# Editing a nanobody against a Rhizobiaceae STAS domain

The target was a STAS domain-containing protein from Rhizobiaceae, possibly one domain of a longer chain.

Target sequence: MSSTLPGDAPLTLPTTLTIKTIVSIQELILDFLNKNPAAVLDIDEAAQVDLSFVQLVMAARKQAEARDGRVLLARPASGDLYDVLKRGGFLEGMTPDAAHFWLHQEKN

The site spanned the target's N-terminal loop, neighbouring strands and loops, and a late helix with the C-terminal tail beyond it. The binder was a nanobody, numbered here sequentially rather than by an antibody scheme.

Starting design: EVQLVESGGGLVQAGGSLRLSCVASGISVAGAMLAWYRQPPGNERDWVATIVSDSIIYADSVKGRFTVSRDNAKNTLYLQMNSLEPEDTATYYCWDIINDIWGQGTLVTVSS

The predicted pose of the binder on its target:
């Protein structure tokens, strides 16, 4: 019933999070999750982001949940990440869980 | 049951400093993932900073002026605010991200 994370530092991602780098980003996140029950992703406000990264994060969340782990964001989506969520239609009809995950909005 | 209580807000002149406290119960601040948010009058909440483990991440708008720290013995998270500007006027909240528990907030008013 512990609600606290272990003493793990956040995973700071590179500043290019696009189809060009997605394979290396995936390996970085999965390697981290193999060693830690949770991955707190630190995504710079100025990071270059495309849809492939959003899809990777959603897949990583599902994989982590299957192992009783979790993926979290250190800060709410901003910059390119926010723009990709908006242009991809994710903001419209976003569930409370997704809004909490991506935007750090209250679930209730 | 987790509870967060902010305090230390008030009226301060531009250029001044103020330290906010967030006292936690039901969790240990040492192991928690906590954030400071602020809500300017009539606007949506803005992220200020997040602390997880020993790492602290700041919004660009406050970097260099605001510092987060914690006192594990008092189970308290602090936000030291320096070089305050009128645009920093807001209700400041601490948030336990994992448990989705917000404090009640403390009002900071920065006058010119």
């Amino acid at each position: 019933m512990s609600s606290t994370l272990p003493g793990d530092a956040p995973l700071t991602l590179p500043t290019t999070l696009t189809i060009k780098t997605i394979v290396s980003i995936q390996e970085l996140i999965l390697d981290f999750l193999n060693k830690n029950p949770a991955a707190v992703l630190d995504i710079d406000e100025a990071a270059q982001v495309d849809l492939s990264f959003v899809q990777l994060v959603m897949a990583a969340r599902k994989q982590a949940e299957a192992r009783d782990g979790r993926v979290l964001l250190a800060r709410p989506a901003s910059g390119d990440l926010y723009d990709v969520l908006k242009r991809g239609g994710f903001l419209e009809g976003m569930t409370p869980d997704a809004a909490h995950f991506w935007l750090h909005q209250e679930k209730n | 049951e987790v509870q967060l209580v902010e305090s230390g807000g008030g009226l301060v002149q531009a250029g001044g400093s103020l330290r906010l406290s967030c006292v936690a119960s039901g969790i240990s601040v040492a192991g928690a993932m906590l954030a400071w948010y602020r809500q300017p009058p009539g606007n949506e909440r803005d992220w200020v900073a997040t602390i997880v483990s020993d790492s602290i991440i700041y919004a660009d708008s406050v970097k260099g002026r605001f510092t987060v720290s914690r006192d594990n013995a008092k189970n308290t998270l602090y936000l030291q605010m320096n070089s305050l500007e009128p645009e920093d006027t807001a209700t400041y909240y601490c948030w336990d991200i994992i448990n989705d528990i917000w404090g009640q907030g403390t009002l900071v008013t920065v006058s010119s």

All structures and outcomes were computed, not measured, with each change judged from its predicted interface.

At the start, binder M33, V52 and I57 covered target P10, V40, D42 and L72. Framework residues Y37, R45 and W47 met target H104, E106 and R75, respectively, while CDR3 reached target H100 and K107. Each design was made from, and compared with, the best so far, called the parent. Edits always refer to the binder.

## 1. G31N, S53I

G31N with S53I was scored as a large predicted loss. In the parent, binder G31 had grazed target T4, and binder S53 had grazed target D8 and A9. Larger side chains may have crowded this loop, but the design gave no reliable pose in which to check.

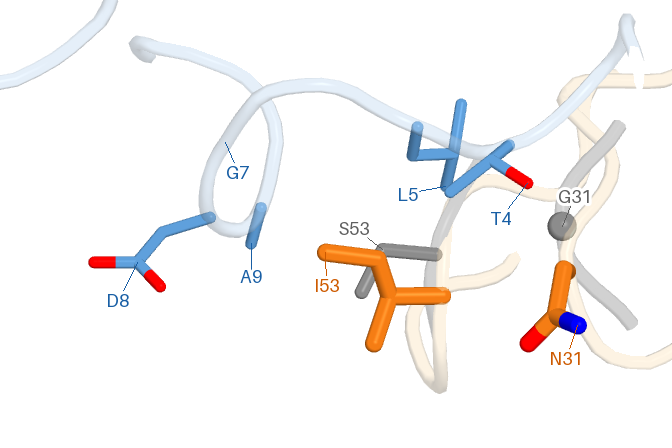
S53I and G31N near target T4, D8 and A9, with old side chains in gray, new ones in orange and target residues in blue. Here and below, any dashes link polar atoms that lie close in one sampled model; the discussion ignores those that don't recur across predictions.

## 2. G31R, T50R, A59S

Versus the parent, the design with G31R, T50R and A59S was probably a far weaker binder, as modelled. No convincing complex emerged. Binder T50 had rested on target A74 and hydrogen-bonded to its backbone, a close fit that arginine might not tolerate. Binder G31 and A59 had only brushed the target.

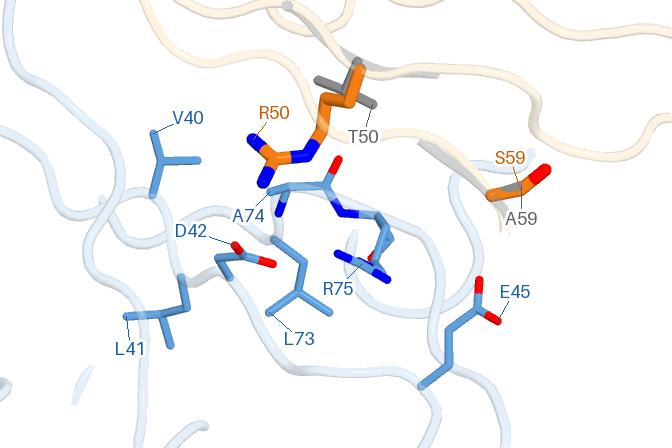
T50R and A59S near target E45 and A74, with the variant laid onto the parent's pose.

## 3. G31S, D100T

With G31S and D100T in place, the binder was predicted to bind worse. Binder D100 had packed against target H100 and K107 and hydrogen-bonded to the K107 backbone. The neutral threonine kept only H100, which may explain the decline. Binder S31 merely skimmed target T4 and L5.

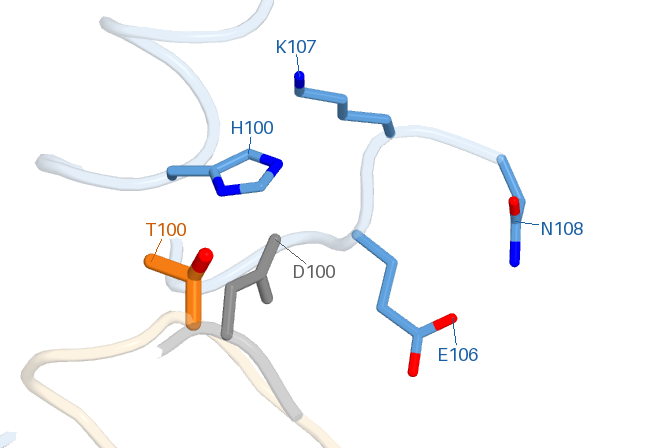
D100T beside target H100 and K107.

## 4. M33W, W95L, I98N

For M33W, W95L and I98N, predicted binding deteriorated sharply, and the model could not place the binder reliably. Binder M33 had covered target V40 and L72, binder W95 had lain against target H100 and H104, and binder I98 had met target S3 and L72. Changing size or polarity across these hydrophobic side chains probably disrupted the packing.

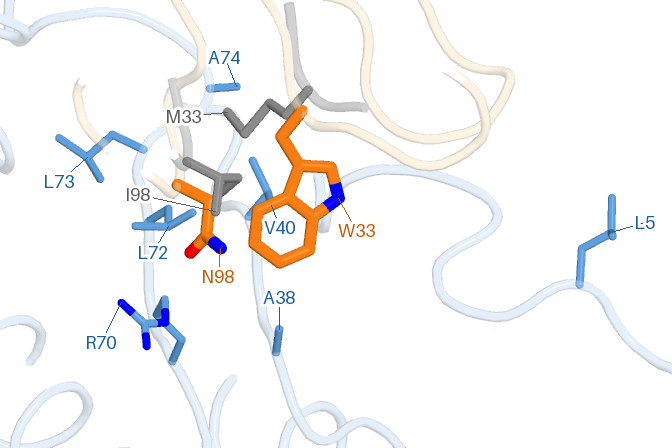
M33W and I98N around target V40, R70 and L72.

## 5. I57H, W95Y, I97N

I57H, W95Y and I97N came out as a large predicted loss. Binder I57 had packed on target P10 and D42, while binder W95 and, faintly, I97 had met target H100 and H104. All the replacements were more polar, but without a trustworthy pose no single cause could be identified.

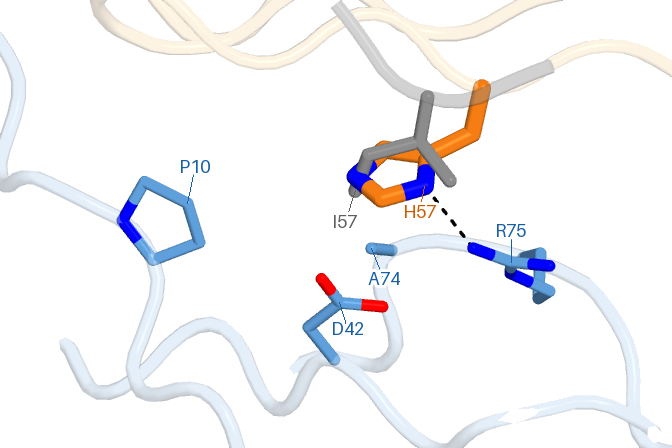
I57H near target P10, D42 and A74.

## 6. I57V, Y58R

Against the parent, the I57V and Y58R design was predicted to be about as good a binder. The shorter valine let go of target P10 but stayed on D42. Binder R58, like the tyrosine before it, hardly reached target R75. The P10 contact from position 57 therefore seemed dispensable here. The parent was kept.

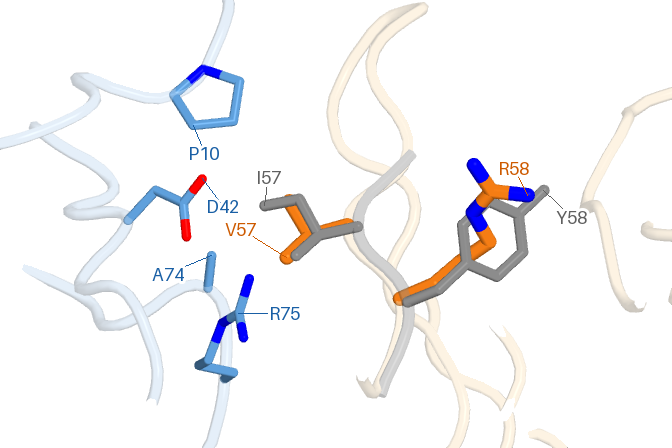
I57V and Y58R near target P10, D42 and R75.

## 7. V52T, I57L

Carrying V52T and I57L, the binder was expected to bind worse. Binder T52 kept target P10 but lost V40, plausibly because a hydroxyl suits that nonpolar surface less than a methyl does. Binder L57 traded firm packing for glancing contact with target D42, A74 and R75. The pose shifted, separating binder S55 from target P10 and binder W102 from target E106.

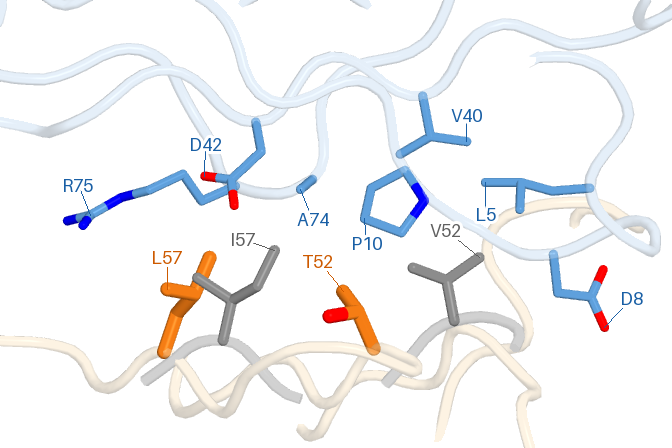
V52T and I57L among target P10, V40, D42 and A74.

## 8. G31S, I57K, Y58E

With G31S, I57K and Y58E, predicted binding fell steeply. Lysine might have paired with target D42, and glutamate with target R75, yet no dependable pose formed. Nearby opposite charges apparently did not make up for disturbing the isoleucine's packing, although G31S could also have contributed.

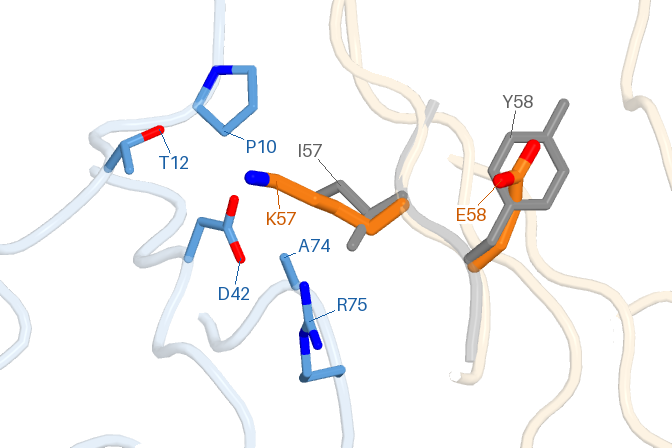
I57K and Y58E near target D42 and R75, with the variant laid onto the parent's pose.

## 9. S28F, I57F, A59D

The predicted verdict on S28F, I57F and A59D was a loss. Binder F57 kept target P10 and D42 and added A74, and binder I98 gained target R70. Position 28 stayed clear of the interface. However, D59 put a negative charge near target E45, already close to binder D60, and repulsion may have outweighed the extra packing.

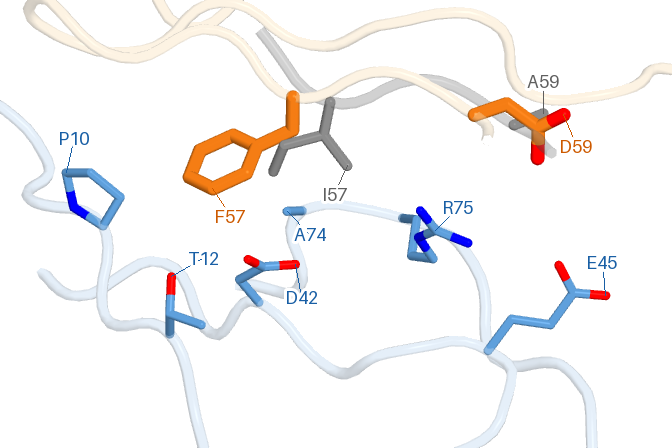
I57F and A59D near target D42, E45 and A74.

## 10. S53G, I97G

Compared with the parent, the S53G and I97G design was predicted to be the stronger binder. Binder G53 only grazed target D8, and position 97 swapped faint contact with target H100 and H104 for faint contact with R70 and L72. Binder I98 gained packing on target P6. Removing side chains may have let the loops settle better. This design became the parent.

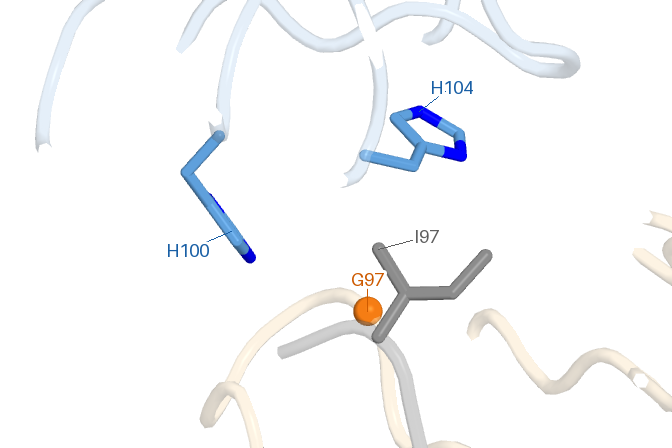
I97G beside target H100 and H104.

## 11. G53S, D54T, I57V

Given G53S, D54T and I57V, the binder was predicted to bind much worse. The restored serine packed on target D8, binder T54 lost the aspartate's slight touch there, and binder V57 stayed on target D42. Binder I98 lost target P6. These modest changes did not account for so large a drop.

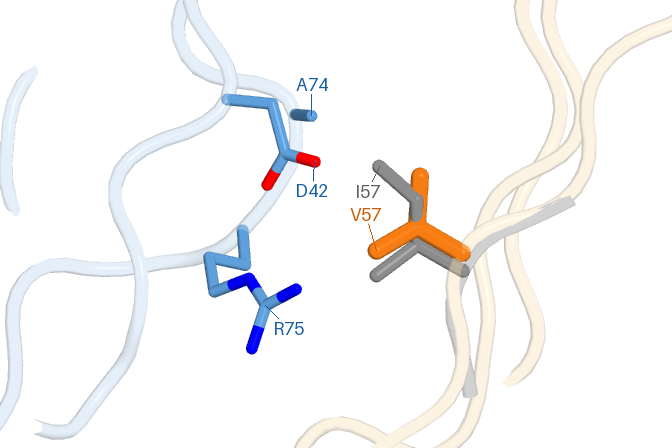
I57V near target D42, A74 and R75.

## 12. I56T, I57Y, G97K

For I56T, I57Y and G97K, computed binding deteriorated greatly. Binder Y57 added target A74 to its D42 contact, and position 56 remained out of contact. Binder K97 packed on target L72 and H104 and hydrogen-bonded to H100. But the pose shifted: binder V52 exchanged target P6 and A9 for D8, and binder I98 lost P6. The new contacts may have cost the fit along the N-terminal loop.

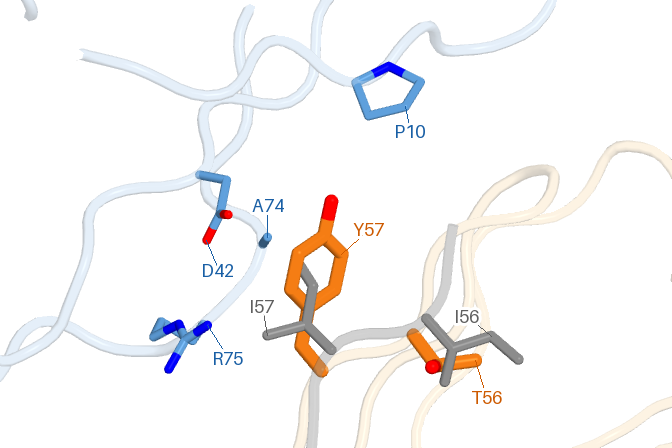
I57Y and I56T near target P10, D42 and A74.

## 13. I57R, D100S

I57R with D100S was scored as a large predicted loss, with no credible docking. Binder I57 had packed on target D42, and binder D100 had packed on and hydrogen-bonded to target H100. A basic residue at 57 and removal of the acid at 100 had each accompanied earlier losses, so either could have mattered.

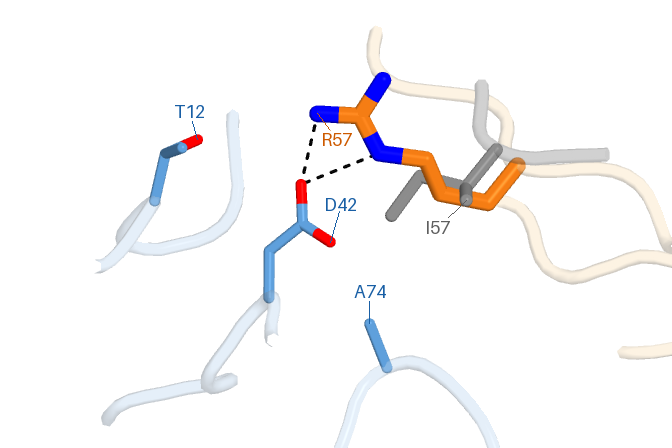
I57R near target T12, D42 and A74.

## 14. M33F, G53S

Versus the parent, the M33F and G53S design was an about equally good binder in the prediction. Binder F33 kept target V40 and L72 and added A74, so this patch accepted an aromatic ring. Binder S53 packed on target D8, while binder V52 lost target A9. Gains and losses may have cancelled, and the parent stayed.

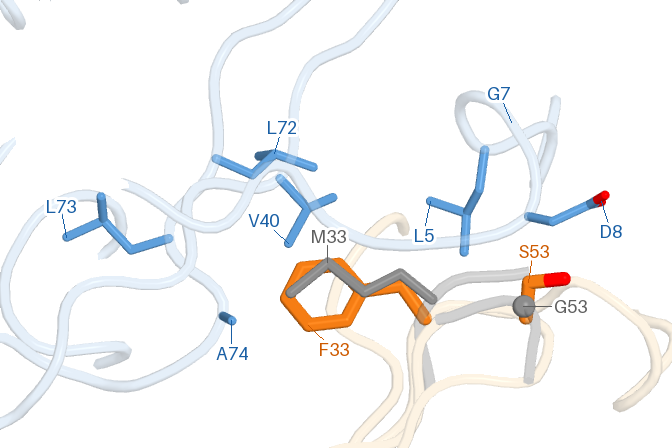
M33F and G53S near target D8, V40, L72 and A74.

## 15. A30R, D100E

With A30R and D100E in place, the binder was predicted to bind better. Binder E100 kept the aspartate's hydrogen bond and packing with target H100 and added salt bridges to target R70 and K107. The extra methylene probably brought the acid within reach. Binder Y37 also gained target P76. Binder R30, like the alanine, made no lasting contact, though its effect was not isolated. Both edits were carried forward.

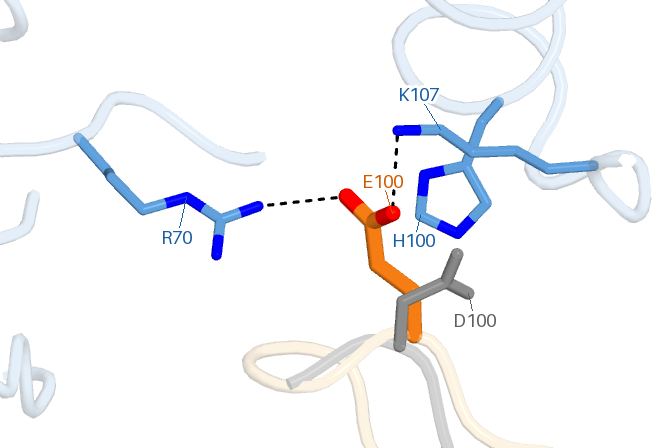
D100E among target R70, H100 and K107.

## 16. M33V, S55N, I57Y

For M33V, S55N and I57Y, predicted binding improved. Binder Y57 left target P10, hydrogen-bonded to D42 and packed on D42, A74 and R75, making use of both ring and hydroxyl. Binder V33 still covered target V40 and L72, and binder N55 kept target P10 but not A9.

The pose shifted, giving binder G31 a backbone hydrogen bond with target G7. Binder Y37 lost target P76 and switched its hydrogen bond from H104 to H100, while binder R45 lost its salt bridge with target E106. Tyrosine at 57 had also appeared in design 12, without the D42 hydrogen bond, so its value probably depended on the accompanying edits. This design became the parent.

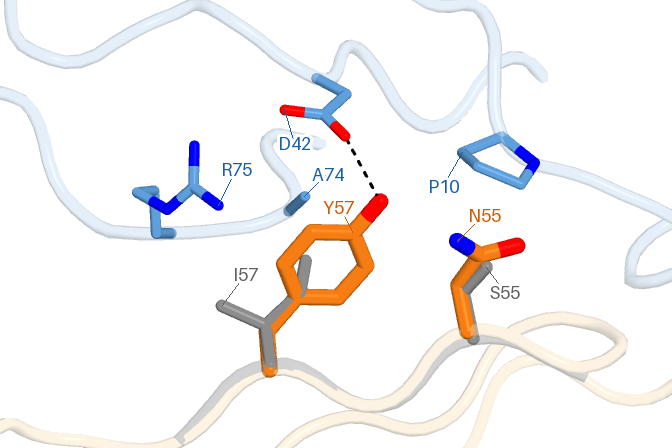
I57Y and S55N near target P10, D42, A74 and R75, with the old binder laid onto the new pose.

## 17. G31Y, G97F

G31Y with G97F came out about neutral in the prediction. Binder Y31 exchanged the backbone bond with target G7 for packing on L5. Binder F97 filled in against target L72, H100 and H104. Binder Y37 left target H100 and, along with W47, gained hydrogen bonding to target H104. The new packing seemed only to offset what was lost, and the parent was retained.

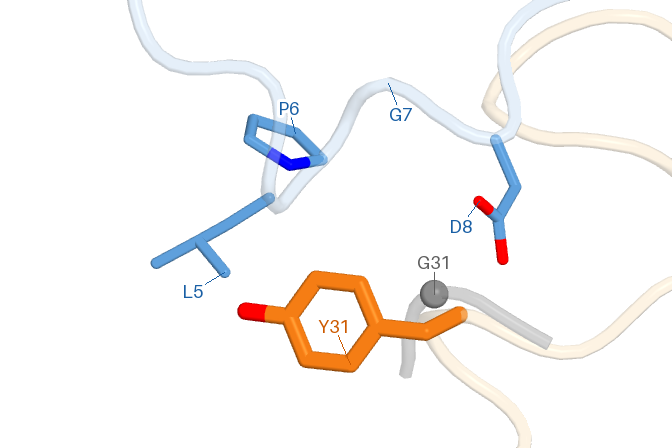
G31Y beside target L5, P6 and G7.

## 18. G31F, V33M, E100D

Against the parent, the G31F, V33M and E100D design was predicted to be a far weaker binder. Binder M33 still covered target V40 and L72, but the shorter D100 lost the salt bridge to target R70. Binder F31 gave up the bond with target G7 and merely brushed D8. As the pose shifted, binder V52 and G53 also lost G7, and binder W47 lost its backbone bond with target H104. Loosening in several places probably explained the drop.

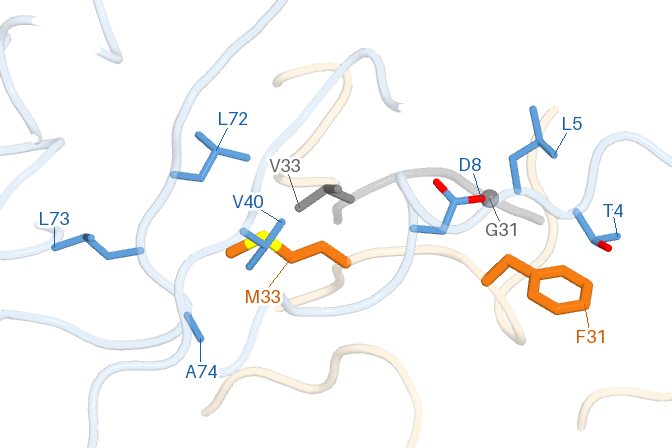
V33M and G31F near target L5, D8, V40 and L72.

## What the predictions favor

Design 16 was the best overall, with a confidently modelled interface and far better predicted binding than the start. It carried A30R, M33V, S53G, S55N, I57Y, I97G and D100E.

Final design: EVQLVESGGGLVQAGGSLRLSCVASGISVRGAVLAWYRQPPGNERDWVATIVGDNIYYADSVKGRFTVSRDNAKNTLYLQMNSLEPEDTATYYCWDGINEIWGQGTLVTVSS

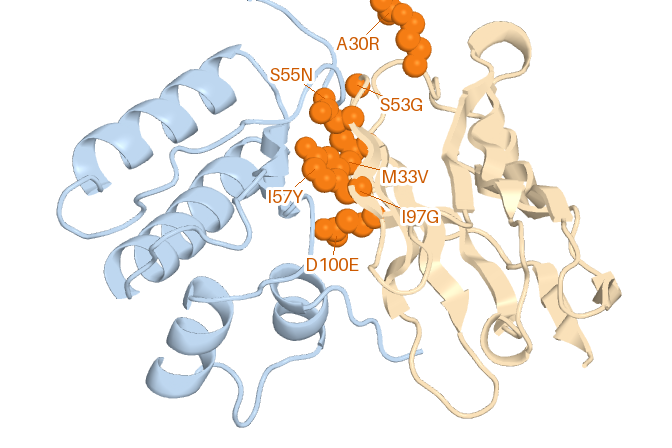
The final complex, with the target in pale blue, the binder in pale orange and side chains that differ from the start as orange spheres.

The predictions favored a close backbone fit to the target's N-terminal loop, with binder G31 and G53 hydrogen-bonding to target G7 and binder I98 packing on target P6. Glycine was not obligatory, since Y31 and S53 each appeared in a neutral design. Target V40 and L72 suited a hydrophobic residue at binder position 33, and valine at 52 bridged target P10 and V40.

Polar contacts seemed to need the right reach: tyrosine at binder position 57 for target D42, and glutamate at 100 for target R70. Binder Y37, R45, W47, W95 and W102 held the region from target H100 to the C-terminus.

Edits were always tested in groups, so the cautions are inferences. The predictions argued against basic residues at binder position 57, an acid at 59 near target E45, short or neutral residues at 100, and replacing V52 or W95. Added contacts were no guarantee of better predicted binding, particularly when the fit to the N-terminal loop was lost.